The target is MraZ, a transcriptional regulator from Mycoplasma genitalium. The site considered here combines helices, strands and adjoining loops, and the binder is an antibody Fv. All complexes described are computer models, and the binding outcomes are predicted from them rather than measured.

Target sequence: MLLGTFNLTLDNKNRISLPAKLRSFFDSSIVINRGFENCLEIRKPADFESYFQTFNNFPNTQKDTRTLKRLIFANANLVELDSANRILIPNNLISDAKLDKEIVLIGQFDHLEVWDKVQYEQYLASSESLETVAERMKDAK

Starting Fv: VH: QVQLVQSGAEVKKPGSSVKVSCKASGYSSTSFYFSWVRQAPGQGLEWIGGIDLEDGKTNYNAKFQGRVTITVDKSTTTAYMELSSLRSEDTAVYFCARAVKFTLSYVMTVWGQGTTVTVSS VL: DIQMTQSPSSLSASVGDRVTITCKASQSIDEYVAWYQQKPGKAPKFLIYAAYLKRSGVPDRFSGSGSGTDFTLTISSLQPEDFATYFCQQAYSSPYTFGQGTKLEIK

Co-folded model of the target and the binder:
Amino acid sequence: MLLGTFNLTLDNKNRISLPAKLRSFFDSSIVINRGFENCLEIRKPADFESYFQTFNNFPNTQKDTRTLKRLIFANANLVELDSANRILIPNNLISDAKLDKEIVLIGQFDHLEVWDKVQYEQYLASSESLETVAERMKDAK
Amino acid sequence: QVQLVQSGAEVKKPGSSVKVSCKASGYSSTSFYFSWVRQAPGQGLEWIGGIDLEDGKTNYNAKFQGRVTITVDKSTTTAYMELSSLRSEDTAVYFCARAVKFTLSYVMTVWGQGTTVTVSS
Amino acid sequence: DIQMTQSPSSLSASVGDRVTITCKASQSIDEYVAWYQQKPGKAPKFLIYAAYLKRSGVPDRFSGSGSGTDFTLTISSLQPEDFATYFCQQAYSSPYTFGQGTKLEIK
């Protein structure tokens, strides 16, 4: 289980250090791809395959399904961790997520989100309260 | 980074056996899958089988079932492939690889340098 | 066993050319194809799994495409380091068979 919030720094070679608490969850390889709200997502390779297969439940004849697959999967990269447990983030994903020096890494149970710190704080500032969101979810089913 | 170092070249007679080793270093997890692939001179690649380091389970190409044994020594992080009843057509370079495990498949992301096995009378 | 048939078996091209290597599976393998590059005397290197998952560091000029039975590896503008033999592999079911290879040579 991937839980918690971690403040990290992006180094001069576009690498982030995987926090020690999270290292046992990952083997020597991860998959990094573009997520929603301009964050990035990190998964184990098998978990990424399961995530990809969830899109097989949508008809490929739909334009939106094909567009979503292209946006997520065209930029997915298999990354080997280095001996210092650092993750090299591909340059195009740096640009997509507008990553600067300060990074927030967020556990989401079966994956990590990678955010630029300023972007994440702005996202939280605009978000509804836990209580408001939870009450709406009870009504929706 | 994961690095794979294989044992040296071997010259064998028909009917004998060969055991090739593959030592892994630089990995950060106990979850690791070794895969074995061979390449005959001037030919393509042929998947032989693999072993999961964590639980020792093997998966073999049926072509080699009965002649191949893949094992692993967890204490040294070394995989072994033993091929018995050697024939001249077993002459090949034998590669080990670290495979990333997907639901039903394996993708070989790091390869050893290869071990040349020559079978001649 | 699933047969993987590559074409062409060899190809001569110049630096800057766009090249296309195809691989045909004997049955549907959905998107589950892997591509490898091999230089003489060296072990293969992983490039792309399925049409989309690249090894980190693979240049943007490499792309994969296809689903079902027909798959393509494209190099949009050849560089000197791209002259090698390329293999596809089906990753759908054991045994995980390879295509016979495509040798890409300088013209």

Residues are numbered sequentially along each chain, not by an antibody scheme. In the starting model, the backbone of light-chain CDR-L2 hydrogen bonds to target Ala76 and Leu78. Heavy-chain CDR-H3 reaches from target Leu78 and Glu80 to the helix bearing Pro45 and Glu49, while CDR-H1 meets target Asp27. This design is the current lead until a variant surpasses it.

The first variant, light-chain K54L, is predicted to leave binding essentially unchanged. Lysine bonds to target Ala76 and Leu78 through its backbone, and leucine does the same, which probably explains the tolerance. Some packing shifts elsewhere, and the edit is not kept.

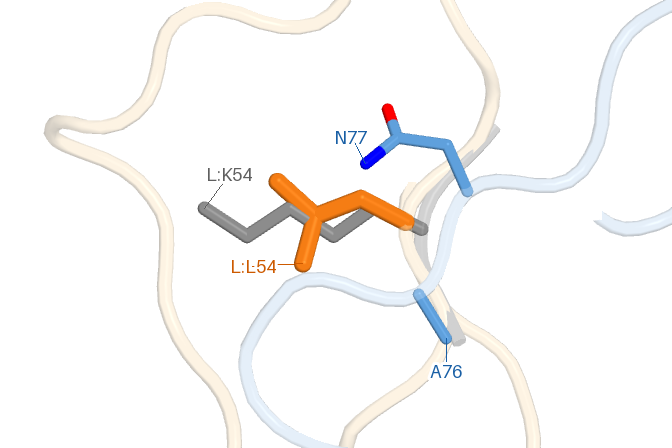
Light-chain K54L beside target Ala76 and Asn77, with the old side chain in gray, the new one in orange and target residues in blue. In every panel, a dashed line is a polar contact in that particular model; only those that persist from model to model count as bonds in the text.

Light-chain Y49H also makes little difference to predicted binding. The framework tyrosine hydrogen bonds to target Glu49, whereas the shorter histidine finds no steady partner. New interactions elsewhere, including a salt bridge from heavy-chain Arg98 to target Asp27, may offset the loss. Tyrosine stays.

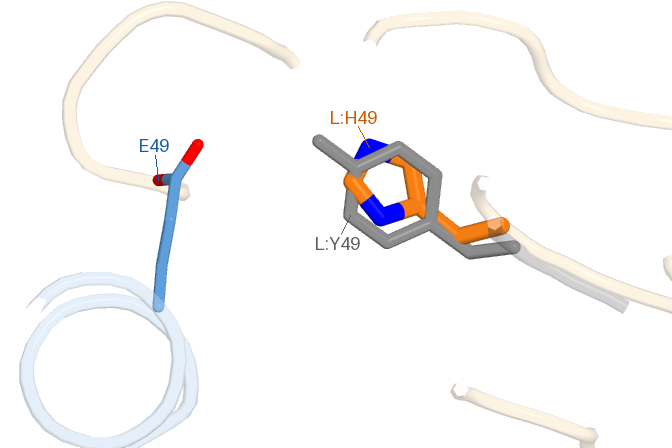
Light-chain Y49H with target Glu49.

Light-chain L53N is predicted to impair binding severely. The CDR-L2 leucine rests against target Val31, Ala76, Asn77 and Leu78, a largely nonpolar patch. With asparagine, the antibody cannot be placed reliably, so there are no new contacts to interpret. A plausible cause is the cost of burying a polar amide where a hydrocarbon side chain fitted. The current lead keeps leucine.

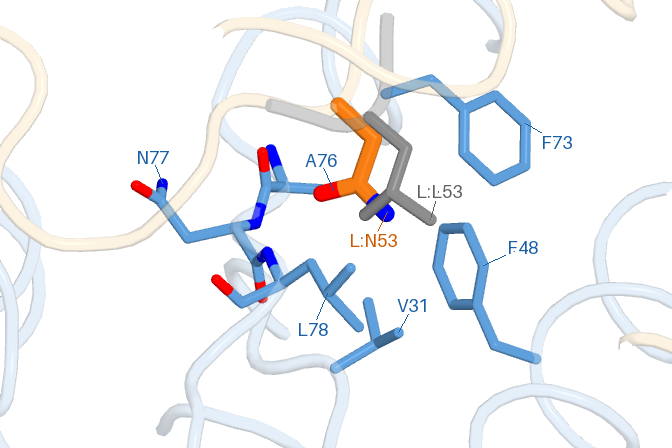
Light-chain L53N with target Val31, Phe48, Phe73, Ala76, Asn77 and Leu78.

For heavy-chain R98G, the prediction is again greatly impaired binding. Arginine, at the base of CDR-H3, hydrogen bonds to target Ser28, and the glycine variant yields no trustworthy arrangement of the complex. Glycine removes that hydrogen-bonding side chain and a positive charge near an acidic surface, and it may also loosen the loop. These explanations cannot be separated, and the edit is dropped.

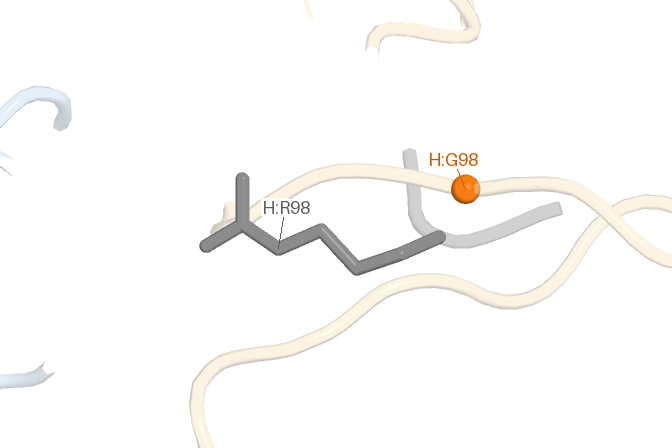
Heavy-chain R98G, with the old binder laid onto the new pose and no target residue close enough to draw.

Light-chain A51H is predicted to improve binding slightly. Neither alanine nor histidine makes a lasting target contact from this CDR-L2 position, and the backbone bond between light-chain Lys54 and target Ala76 disappears. The contacts do not explain the gain. This variant becomes the current lead.

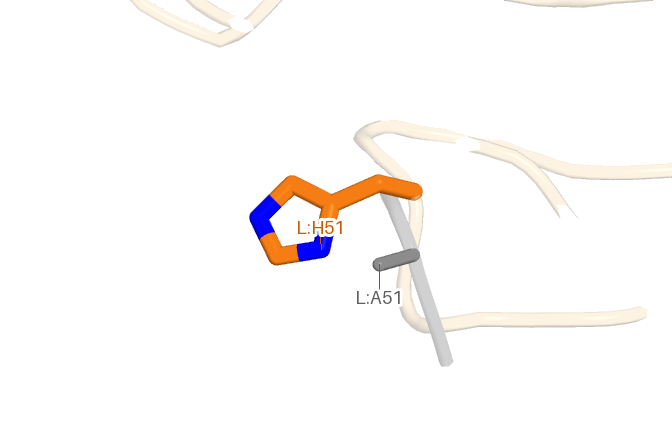
Light-chain A51H, with no target residue near enough to be shown.

Heavy-chain Y27T brings another small predicted improvement. Both side chains only graze target Ser28, so the smaller threonine may act indirectly, through the way CDR-H1 settles. Heavy-chain Ser29 trades its hydrogen bond to target Asp27 for packing against target Ser28. Farther away, light-chain Tyr49 now packs against target Glu49, and light-chain His51 against target Phe52. The edit is carried forward.

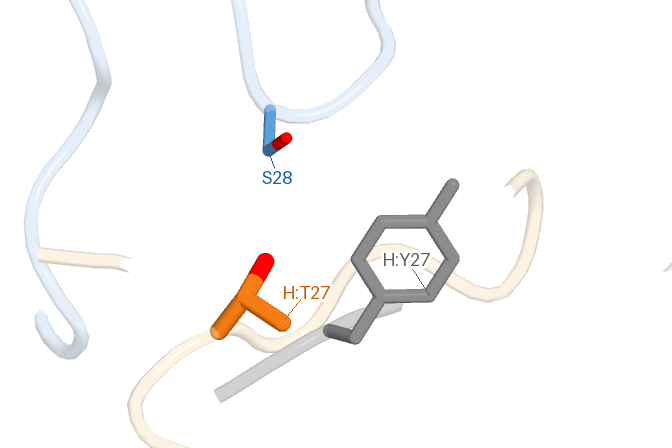
Heavy-chain Y27T beside target Ser28.

Light-chain E31H is predicted to improve binding. The CDR-L1 glutamate hydrogen bonds to target Gln53, whereas histidine bonds to Glu49, one turn away on the same helix. Heavy-chain Thr103 also gains packing against target Ala46 and Glu49. Histidine probably suits this position because it can donate a hydrogen bond to the target carboxylate, which a glutamate would tend to repel. The edit joins the current lead.

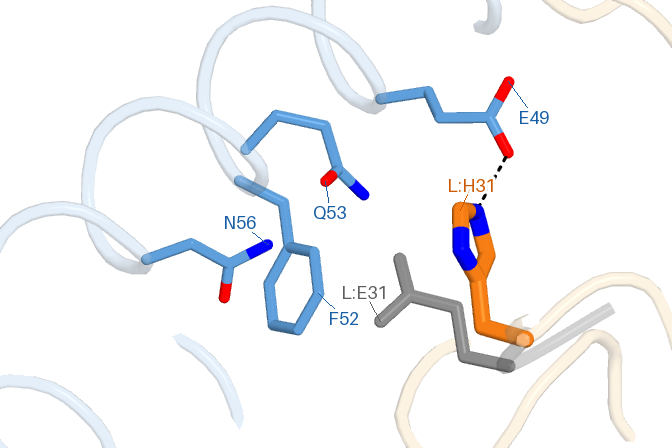
Light-chain E31H with target Glu49, Phe52, Gln53 and Asn56.

Together, heavy-chain T27L and light-chain L53W are predicted to impair binding sharply. In the current lead, the threonine merely brushes target Ser28, while the leucine sits among target Val31, Ala76, Asn77 and Leu78. The variant has no dependable binding geometry. Crowding of that patch by the bulky tryptophan is a reasonable suspicion, although the heavy-chain edit could also contribute. Neither is retained.

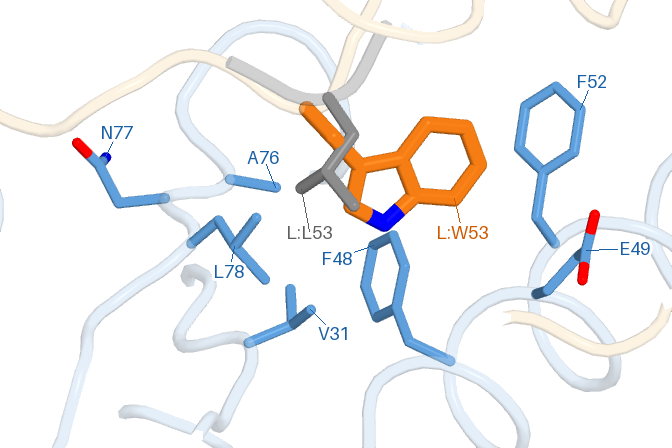
Light-chain L53W with target Val31, Phe48, Glu49, Phe52, Ala76, Asn77 and Leu78.

Pairing heavy-chain T103S with the light-chain reversion H31E is predicted to impair binding. Serine preserves both the backbone and side-chain hydrogen bonds from CDR-H3 to target Glu49, but it lacks threonine's methyl group and loses the packing against target Ala46 and Glu49. The restored light-chain glutamate bonds to target Gln53 in place of Glu49. Because the reversion undoes an earlier gain, it could account for the decline alone, leaving the cost of serine uncertain. Both edits are set aside.

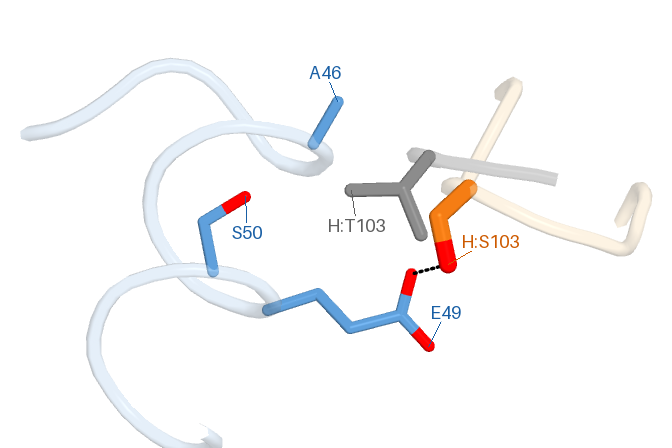
Heavy-chain T103S with target Ala46, Glu49 and Ser50.

With heavy-chain S28A, predicted binding stays about level. This CDR-H1 serine makes only glancing contact with target Asn85, and alanine is similarly peripheral, skimming target Ser83 and Asn85. The hydroxyl appears to contribute little, and the current lead is unchanged.

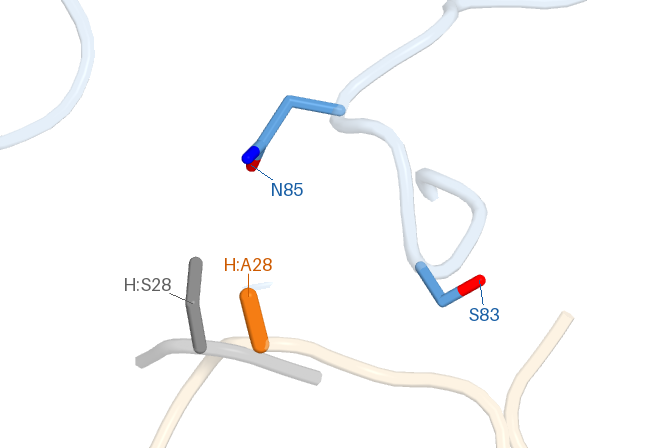
Heavy-chain S28A near target Ser83 and Asn85.

Heavy-chain S31D combined with light-chain R55Y is predicted to improve binding slightly. In CDR-L2, arginine hardly reaches target Asn77 and Leu78, whereas tyrosine lies against Leu78 and Glu80 and hydrogen bonds to the latter. A ring bearing a hydroxyl suits such a mixed surface, although heavy-chain Thr109 and light-chain Phe46 lose their own packing against target Leu78. In CDR-H1, aspartate gives up serine's hydrogen bond to target Asp27 and packs against that residue, bringing two negative charges close. The gain cannot be assigned to either edit from this comparison, and both enter the current lead.

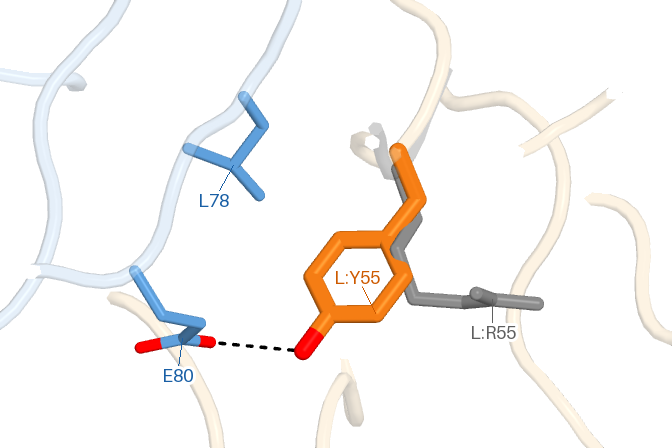
Light-chain R55Y with target Leu78 and Glu80.

The variant carrying light-chain L53M and S56L is predicted to impair binding. Methionine keeps the contacts with target Val31, Phe48 and Leu78 but loses those with Ala76 and Asn77, suggesting that branched leucine fits the patch better. At light-chain position 56, the new leucine preserves the backbone bond to target Leu78 and extends the packing from target Val79 to Leu88 and Pro90. Its neighbor, light-chain Tyr55, loses the hydrogen bond to target Glu80. Either edit could be responsible for the decline, and neither is kept.

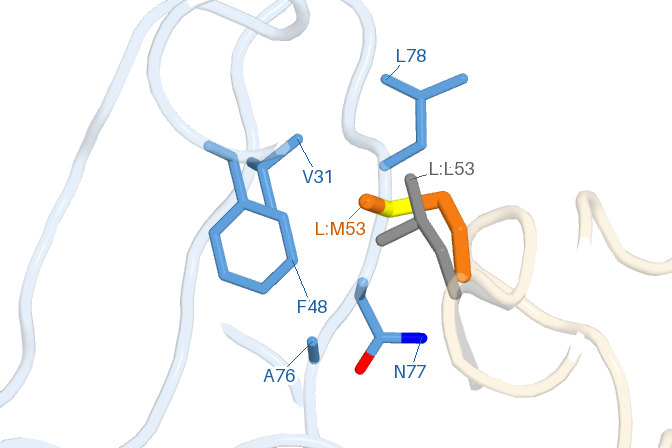
Light-chain L53M with target Val31, Phe48, Ala76, Asn77 and Leu78.

The heavy-chain reversion D31S has no appreciable effect on predicted binding. Serine removes the like-charge pairing with target Asp27 but now scarcely contacts it. Heavy-chain Arg98 gains a salt bridge to that aspartate, while heavy-chain Thr103 exchanges its packing on the helix for a hydrogen bond to the backbone of target Ala46. Either residue seems acceptable at this CDR-H1 position, and the current lead retains aspartate.

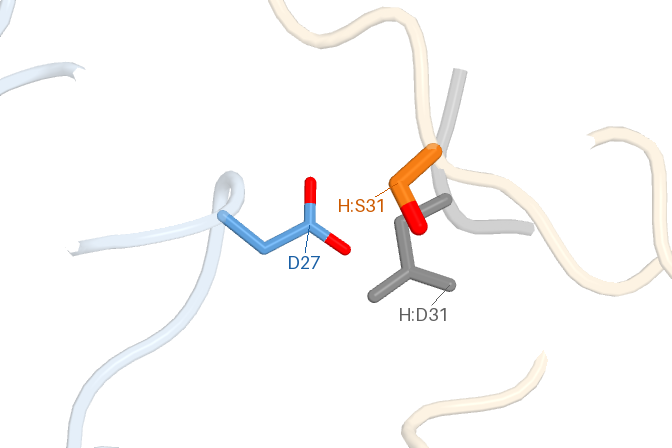
Heavy-chain D31S beside target Asp27.

The light-chain reversion Y55R is likewise predicted to be neutral. Arginine forfeits tyrosine's packing against target Leu78 and Glu80 and its hydrogen bond to Glu80, but light-chain Phe46 regains contact with target Leu78, perhaps compensating. Thus neither member of the earlier pair, heavy-chain S31D and light-chain R55Y, shows a clear effect when removed alone. Tyrosine remains.

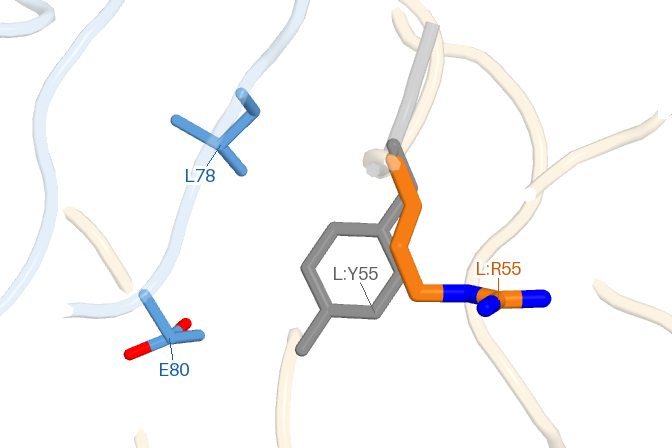
Light-chain Y55R with target Leu78 and Glu80.

The best design overall carries heavy-chain Y27T and S31D with light-chain E31H, A51H and R55Y. It is predicted to bind far better than the starting Fv, although confidence in its modeled interface is only moderate.

Final Fv: VH: QVQLVQSGAEVKKPGSSVKVSCKASGTSSTDFYFSWVRQAPGQGLEWIGGIDLEDGKTNYNAKFQGRVTITVDKSTTTAYMELSSLRSEDTAVYFCARAVKFTLSYVMTVWGQGTTVTVSS VL: DIQMTQSPSSLSASVGDRVTITCKASQSIDHYVAWYQQKPGKAPKFLIYAHYLKYSGVPDRFSGSGSGTDFTLTISSLQPEDFATYFCQQAYSSPYTFGQGTKLEIK

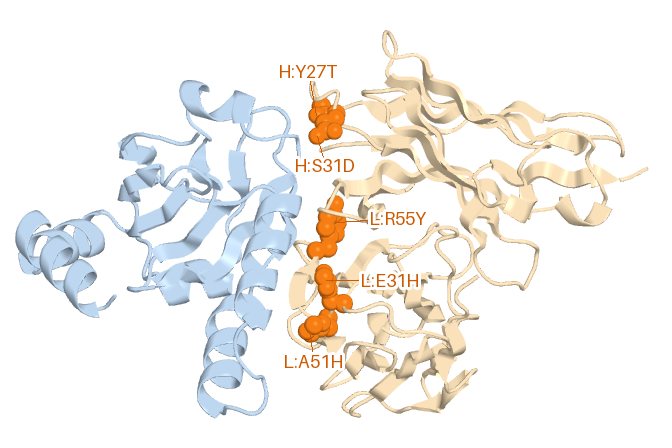
The whole final complex, with the target in pale blue, the binder in pale orange and side chains that differ from the start as orange spheres.

Against this site, the predictions favor a binder that pairs its backbone with the target strand at Leu78, here through light-chain positions 54 and 56, and covers the adjacent nonpolar patch with leucine at light-chain position 53. They also favor arginine at heavy-chain position 98, which in the final model hydrogen bonds to target Ser28 and Ser29 and forms a salt bridge with target Glu80. Around target Glu49, they favor hydrogen-bond donors that also pack, most clearly light-chain His31, with heavy-chain Thr103 alongside. Heavy-chain Val100 and Phe102 give nonpolar cover to target Pro45, though no variant tests them. Light-chain His51 and heavy-chain Thr27 add small gains, while heavy-chain positions 28 and 31 and light-chain positions 49, 54 and 55 tolerate the alternatives tried.

The predictions argue most strongly against asparagine at light-chain position 53 and glycine at heavy-chain position 98, and they disfavor glutamate at light-chain position 31. Bulkier or more flexible replacements for light-chain Leu53 also look unpromising, although that evidence comes only from paired edits.